# A helical minibinder against a bacterial heme NO-binding domain

The site on this bacterial heme NO-binding domain-containing protein poses a problem of mixed chemistry. Aromatic and aliphatic side chains lie close to charged and polar ones, so a binder must cover apolar surface without stranding polar groups away from water. The candidate here is a 77-residue, three-helix minibinder. All structures and binding outcomes described are computed, not measured.

Target sequence: MKGIIFTEFLNFVSELYGEDTVDDMLEESALASGGAYTSVGSYPHEEFHSLCQALEHQTQTPVRRILHDFGIRLSVTFVQKYAAFFCRCSHYFDFIESIEDYIHKEVRKLYPDAELPSFKICERTTERLVVEYTSPRRLCALAEGLFEGTALYFDKKVLVQSETCRSEDKTVRFTIDLI

Starting binder: QSFREIAEDLLEILRDARREIREGDDHDEDEEEFIEALIALAEAAIEKADDEDGPEFYSKVMGALIFYLMLYLVLHD

In silico complex, binder last:
């Protein structure tokens, strides 16, 4: 797992719960890294899981809620840093649909045989977007937060739900409802 | 911060990701090809930054790339 996920998670915990909670979380987690993360480093996913379990113990907040809220925080950080690339004049659903067109089509112009993670629009109505993404079933609550936090930049409030598709085990289905 | 500078920052993140994939014990050719493709998009955006219509088109491409990369970072090991 990329060190930026860890450094942003520590910042998130400090902002939400304070530095004492960061220290208590790190002490409880007994990490091989000792909690000394760099954004450019790489660290075991098990350390991130241990941090989340320790934070749940310290705060009495379920890991699923911690991950969801962190996903919102992480998306806000990235979208604000790269705000020049996010056109607010576009509808949020148009932005999400454009990912398939811009990434898959533009990549295929450069690498005709490229194997890309599946990103598929399955349904769109005025109030609902359904997206399937082919990946390992990890951190789905964090990804729900990414969709929700990005929607806020487009002035949309959404309910995001994820479920695993039975047919391939590696496909996650995200249902995004305007609220 | 300029379009070029922002695109160059993202390119460094992608190149770091490529380095880790290449140095990993369980090198995945499909994952490397995916990151190479994203690097090529970022490089094309930087090359076209001074073209009359380049910044508008490639800004949309880069926005899509950033969100896709966020999903990749959280849904992949």
């Amino acid at each position: 797992m990329k060190g930026i996920i860890f450094t942003e998670f520590l910042n998130f915990v400090s902002e939400l719960y304070g530095e004492d909670t960061v220290d208590d979380m790190l002490e409880e987690s007994a990490l091989a890294s000792g909690g000394a993360y760099t954004s450019v480093g790489s660290y075991p996913h098990e350390e991130f899981h241990s941090l989340c379990q320790a934070l749940e113990h310290q705060t009495q907040t379920p890991v699923r809620r911690i991950l969801h809220d962190f996903g919102i925080r992480l998306s806000v950080t990235f979208v604000q840093k790269y705000a020049a690339f996010f056109c607010r004049c576009s509808h949020y659903f148009d932005f999400i649909e454009s990912i398939e067109d811009y990434i898959h089509k533009e990549v295929r112009k450069l690498y005709p045989d490229a194997e890309l993670p599946s990103f598929k629009i399955c349904e769109r109505t005025t109030e609902r977007l359904v997206v399937e993404y082919t990946s390992p079933r990890r951190l789905c609550a964090l990804a729900e937060g990414l969709f929700e936090g990005t929607a806020l930049y487009f002035d949309k409030k959404v309910l995001v739900q994820s479920e695993t598709c039975r047919s391939e085990d590696k496909t996650v289905r995200f249902t995004i409802d305007l609220i | 911060q300029s379009f070029r500078e922002i695109a160059e920052d993202l390119l460094e993140i992608l190149r770091d990701a490529r380095r880790e994939i290449r140095e990993g014990d369980d090198h995945d050719e499909d994952e490397e090809e995916f990151i190479e493709a994203l690097i090529a998009l970022a490089e094309a955006a930087i090359e076209k930054a001074d073209d009359e219509d380049g910044p508008e088109f490639y800004s949309k491409v880069m926005g899509a790339l950033i969100f896709y990369l966020m999903l990749y970072l959280v849904l992949h090991d």

Each step makes one or more mutations in the template, the best binder so far, and is judged against it.

## The third helix and the apolar core

Step 1, G63K + F67M, is predicted to bind worse. In the template, binder Phe67 lies among target Phe95, Ile96, Ile99, Phe147 and Thr150, whereas methionine no longer reaches Ile96 or Thr150. The new lysine rests on target Phe85, bringing a charge to an aromatic patch that glycine only grazes. Poorer filling and the added charge are both plausible costs, and the template is kept.

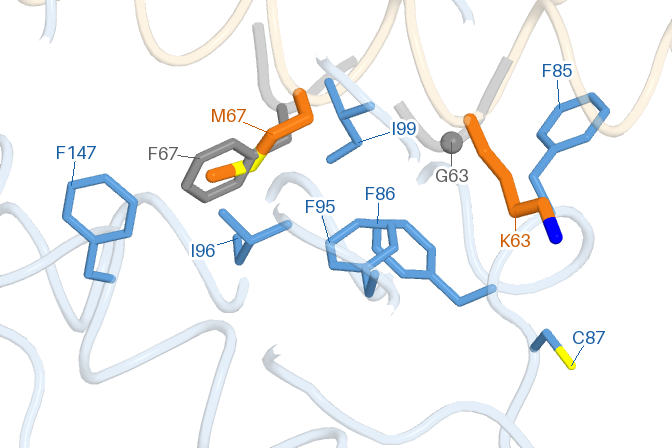
G63K + F67M near target Phe85, Phe95, Ile99 and Phe147, with old side chains in gray, new ones in orange and target residues in blue. In every panel, a dashed line is a polar contact in that particular model; some don't hold up in repeat predictions, and the text doesn't count them.

With V74E in step 2, predicted affinity decreases. Binder Val74, in the third helix, sits against target Leu142, Ala143 and Leu146. Glutamate keeps touching both leucines and hydrogen-bonds to the backbone of Ala143 and Leu146. Those bonds probably fail to repay the cost of stripping water from a carboxylate in such apolar surroundings, and valine stays.

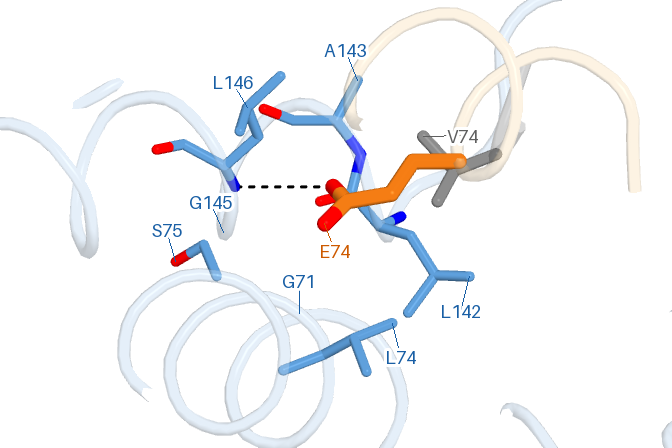
V74E beside target Leu142, Ala143 and Leu146.

Step 3, E36Q + L73K, ranks about the same and is not adopted. Binder residue 36, in the second helix, only brushes target Tyr111 as either glutamate or glutamine. Binder Leu73 leans on target Lys2, while its lysine replacement finds no lasting partner. That leucine contact appears to contribute little.

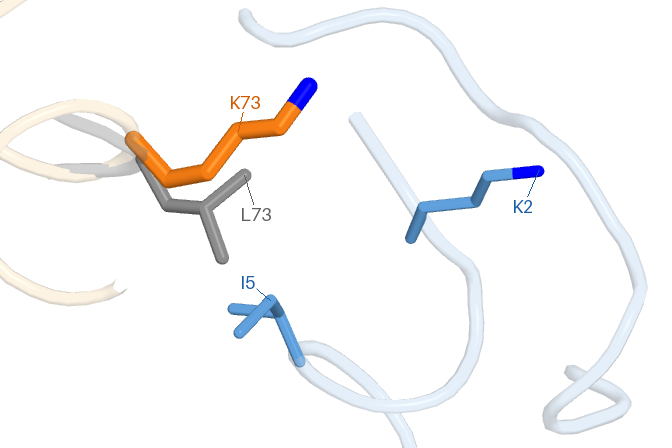
L73K near target Lys2 and Ile5.

In step 4, A44R + G63A, the modelled interaction gets much stronger, and this design becomes the template. Binder residue 44, in the second helix, has no steady contact with the target before or after. Binder Ala63, however, settles against target Phe85 and Phe86, which glycine scarcely reaches. A methyl group can fill a small apolar gap, and alanine also favors a helix more than glycine does. This is the likelier explanation, although the step does not separate the two mutations.

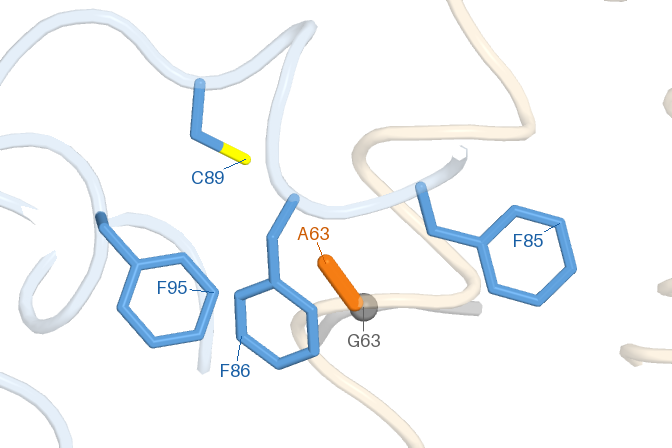
G63A among target Phe85, Phe86, Cys89 and Phe95.

## The rim and the binder's tail

Step 5, F57W + D77K, is predicted to bind more weakly and is discarded. In the third helix, tryptophan preserves the contact of binder Phe57 with target Tyr102 and extends to Glu106. At the binder's C terminus, Asp77 forms a salt bridge with target Arg137 and a hydrogen bond to the backbone of Met1, and lysine loses both. Placing a positive charge near an arginine may outweigh anything the larger ring offers.

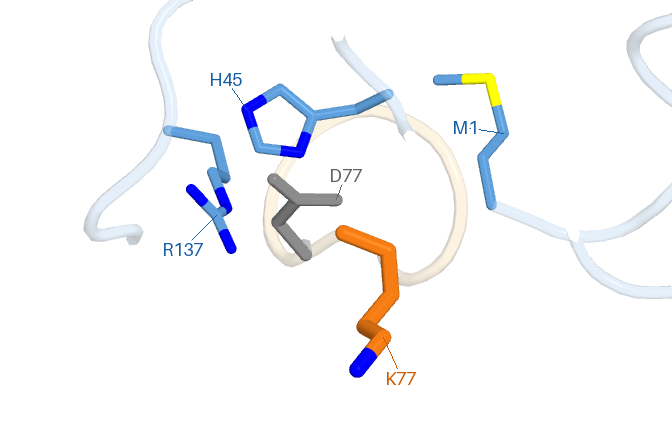
D77K near target Met1, His45 and Arg137.

F3W + S59E, in step 6, also ranks worse. Binder residue 3, in the first helix, lies on target Phe85 with either ring. Binder Ser59, in the third helix, touches target Phe85 and Arg88, whereas glutamate gives up Phe85 and forms a salt bridge with Arg88. An exposed ion pair competes with water and may be worth less than the lost packing, though the tryptophan could also be responsible. Neither is retained.

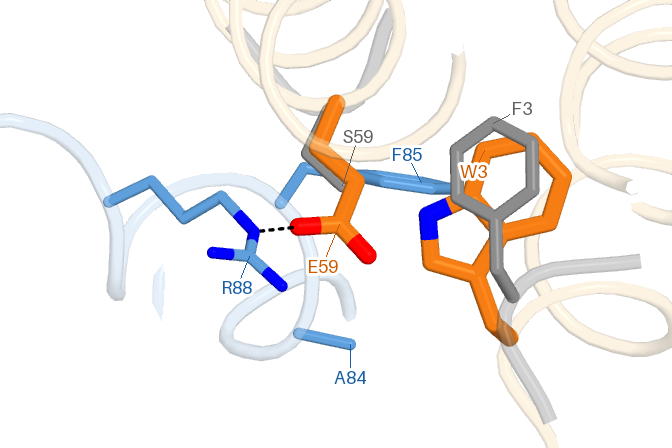
F3W + S59E beside target Ala84, Phe85 and Arg88.

Step 7 introduces I21N + A63G, and predicted affinity falls, so the template stands. Binder Ile21, in the first helix, has only a glancing contact with target Lys2, and asparagine has no stable one. Restoring glycine at binder position 63 removes the close fit against target Phe85 and Phe86. Together with step 4, this points to the alanine methyl group, though again a second mutation accompanies it.

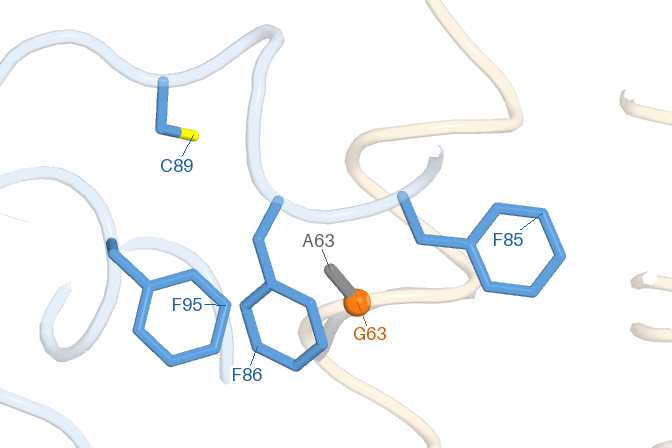
A63G beside target Phe85, Phe86 and Phe95.

The modelled interaction gets weaker with L10Q + H76K in step 8, and both are dropped. Binder Leu10, in the first helix, covers target Tyr82, which the more polar glutamine hardly touches. In the tail, binder His76 rests on target Pro117 and Tyr133 and hydrogen-bonds to that tyrosine, while lysine merely skims Pro136. A flexible amine seems a poor substitute for a ring that both packs and bonds, but either loss could matter.

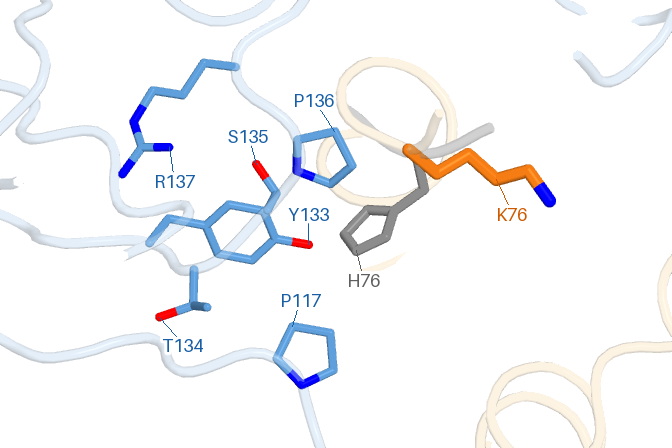
H76K near target Pro117, Tyr133 and Pro136.

## Around the target's N terminus

Step 9, E31K, leaves predicted affinity essentially unchanged and is not kept. The charge reversal in the second helix breaks the salt bridge from binder Glu31 to target Lys2. Binder Glu20 pairs with that lysine instead, which may explain why the loss is tolerated.

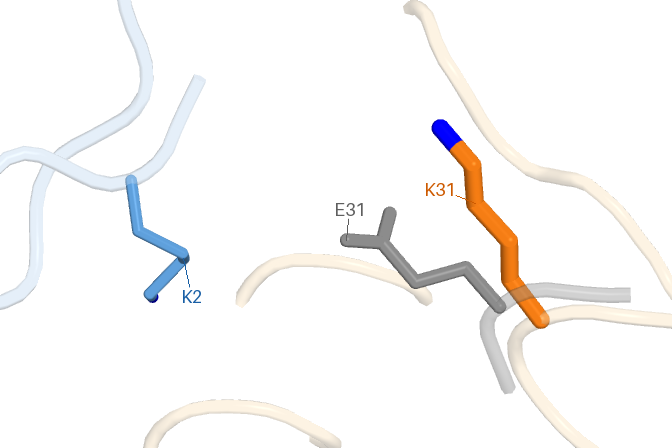
E31K near target Lys2.

In step 10, L73M ranks level with the template, so leucine remains. Binder Leu73 contacts target Lys2 and Ile5, while methionine keeps Lys2 and exchanges Ile5 for Ile4 and Phe78. Along with the lysine of step 3, this suggests a permissive position.

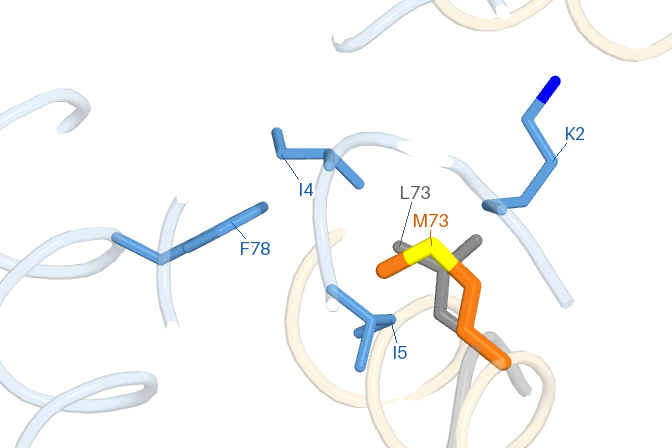
L73M among target Lys2, Ile4, Ile5 and Phe78.

## The aromatic face and the far end of the third helix

Step 11, I6A + E36R, is predicted to bind better and supplies the new template. Binder Ile6 touches target Tyr82 and Phe85, and alanine retains only Phe85. Nearby, binder Ala7 now meets target Phe85 and binder Asp9 hydrogen-bonds to target Tyr82, as though the smaller residue lets the first helix settle differently. Binder Arg36 lies against target Tyr111, which glutamate hardly reaches, and its long chain and flat cationic head suit an aromatic ring. Either mutation, or both, may account for the gain.

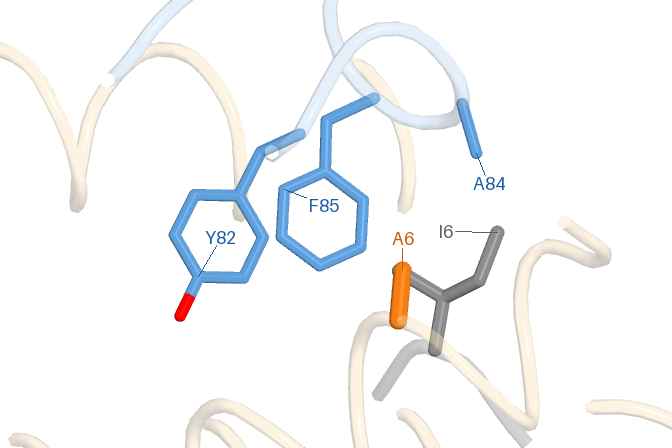
I6A beside target Tyr82, Ala84 and Phe85.

I66D, in step 12, is predicted to bind more weakly and is set aside. Binder Ile66, in the third helix, is surrounded by target Phe78, Tyr82, Phe85 and Phe86. Aspartate loses Phe85 and leaves a carboxylate among the other rings without a compensating salt bridge. As in step 2, burying a charge is the probable penalty.

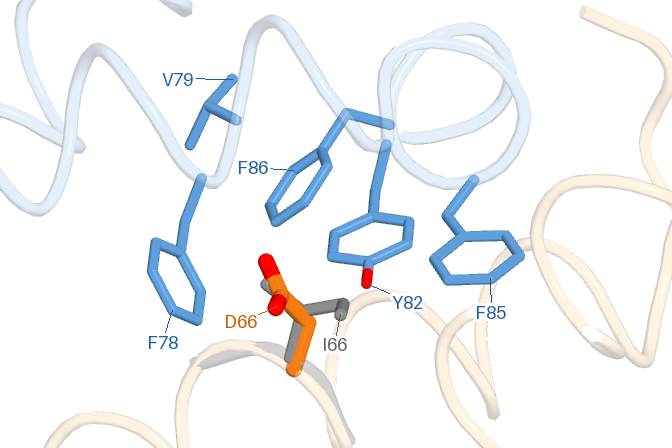
I66D among target Phe78, Tyr82, Phe85 and Phe86.

Step 13, A63R + L75V, ranks far worse, leaving the template in place. Arginine at binder position 63 keeps alanine's aromatic neighbors and hydrogen-bonds to the backbone of target Phe85 and Arg88. However, binder Ser59 and Lys60 lose their packing on target Arg88, suggesting that the bulk disturbs the local fit. At the end of the helix, binder Leu75 reaches target Ala143 and Phe174. The shorter valine reaches neither, although it adds a backbone hydrogen bond with target Arg137. Crowding at one site and underfilling at the other may both contribute.

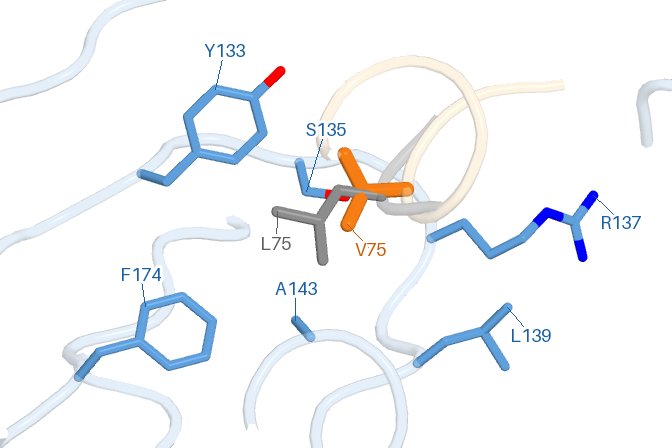
L75V near target Tyr133, Arg137, Ala143 and Phe174.

With E20K + S59D in step 14, predicted affinity decreases, and neither is carried forward. Binder Glu20, in the first helix, rests on target Val40, from which lysine largely withdraws. Aspartate at binder position 59 forms a salt bridge with target Arg88 but loses serine's packing on Phe85 and Arg88. Both acids tried here thus gain an ion pair in designs that rank worse, although neither is tested alone.

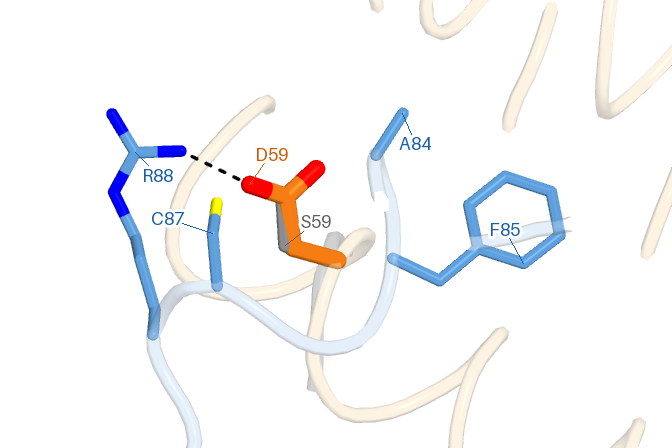
S59D near target Phe85 and Arg88.

## The second and third helices and their flanking contacts

Step 15, A40G, is predicted to bind more tightly and becomes the template. Binder Ala40, in the second helix, presses on target Leu110, whereas glycine only grazes Leu110 and Tyr111. Elsewhere, binder Ala37 gains contact with target Leu116, binder Phe67 with target Phe119, and binder Asp77 hydrogen-bonds to target His45. The local contacts alone do not explain the gain, but removing the methyl group may let the binder seat itself better.

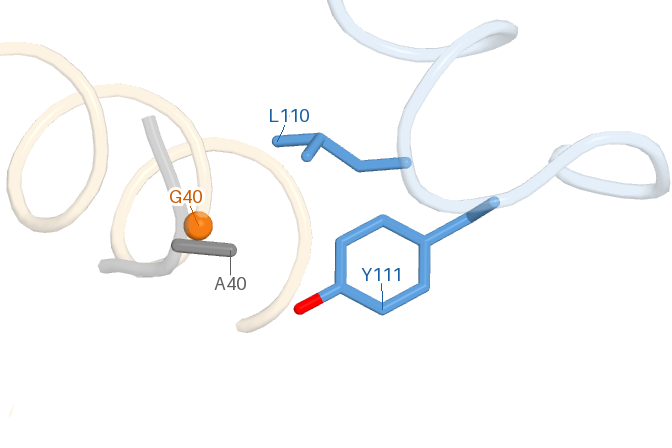
A40G beside target Leu110 and Tyr111.

D77N, in step 16, makes no clear difference to predicted binding, and aspartate is retained. In this template, binder Asp77 hydrogen-bonds to target His45 and forms a salt bridge with Arg138. Asparagine gives up both and lies against target Met1. The terminal negative charge therefore seems dispensable, so if position 77 contributes to the decline in step 5, lysine's own charge or length is the likelier cause.

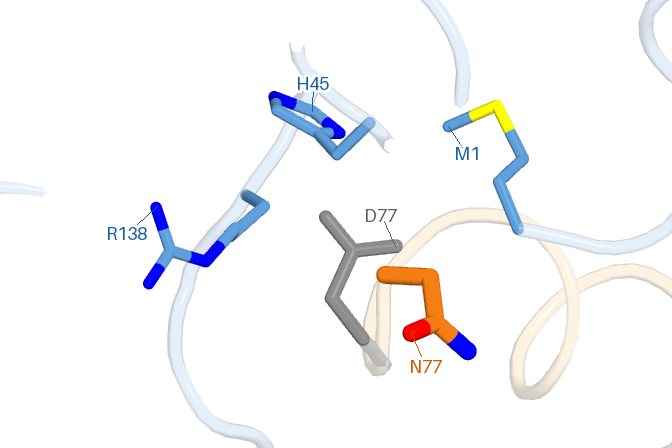
D77N near target Met1, His45 and Arg138.

In step 17, A63F + L71T, the modelled interaction gets much weaker, and the pair is rejected. Phenylalanine at binder position 63 reaches target Phe154 but leaves Phe85, while binder Glu56, Ser59 and Lys60 all lose hold of target Arg88. This echoes step 13 and suggests that even an apolar residue can be too large here. Binder Leu71 fits against target Phe119, Tyr133 and Phe147, and the smaller, polar threonine loses Phe147, which may add to the decline.

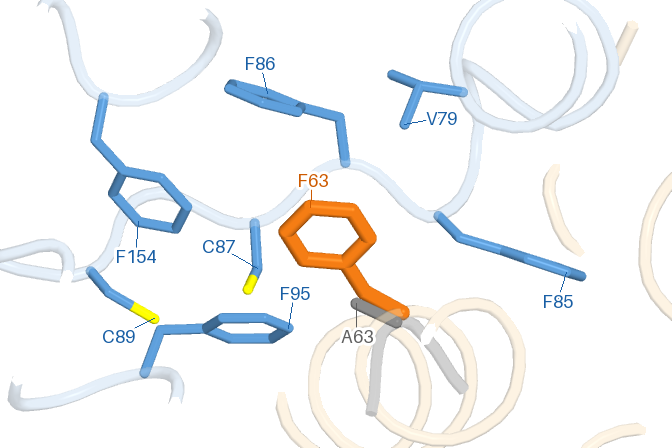
A63F among target Phe85, Phe86, Phe95 and Phe154.

Step 18, F3V + E56D, is predicted to bind far worse and is not adopted. Binder residue 3 still touches target Phe85, and binder residue 56 still forms a salt bridge with target Arg88. Farther away, binder Ala37 and Phe67 lose the contacts gained in step 15. Shorter side chains with lower helix propensity may shift the pose, but the contacts do not readily explain so large a drop.

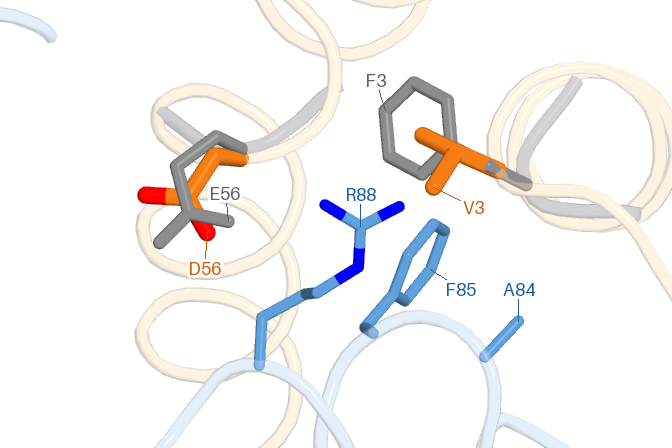
F3V + E56D near target Ala84, Phe85 and Arg88.

## The interface as a whole

The best design is that of step 15, carrying I6A + E36R + A40G + A44R + G63A. It ranks far better than the starting binder, and its interface is predicted with confidence.

Final binder: QSFREAAEDLLEILRDARREIREGDDHDEDEEEFIRALIGLAERAIEKADDEDGPEFYSKVMAALIFYLMLYLVLHD

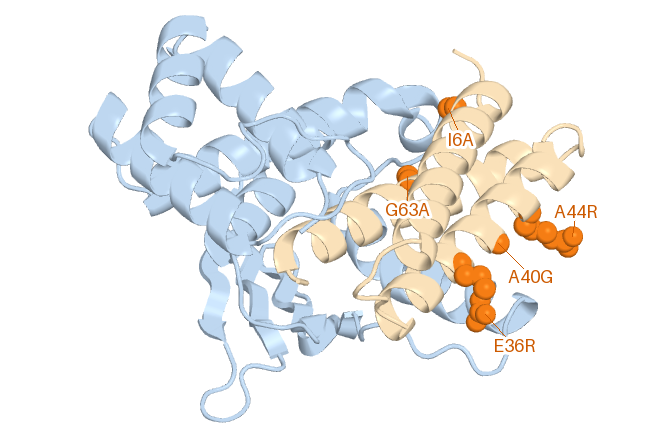
The final complex, with the target in pale blue, the binder in pale orange and side chains that differ from the start as orange spheres.

The predictions favor a binder whose third helix carries the interface with well-fitted apolar side chains. The clearest cases are binder Ile66, within the target's aromatic cluster, and Val74, against target Leu142 and Leu146, where acids should be avoided. Paired mutations also support a large ring at binder position 67, leucines at 71 and 75, and alanine at 63, where glycine seems too small and long or bulky residues too large.

Around this core, the models favor glycine at binder position 40, facing target Leu110, and the combination of Ala6 with Arg36. More tentatively, they favor keeping binder Phe3 and Leu10 on the target's aromatic face, Glu56 and Ser59 beside target Arg88, and His76 against target Tyr133. Binder positions 31 and 73 appear tolerant, and 77 accepts aspartate or asparagine. Trading apolar packing for an extra salt bridge or hydrogen bond is generally not rewarded in these predictions.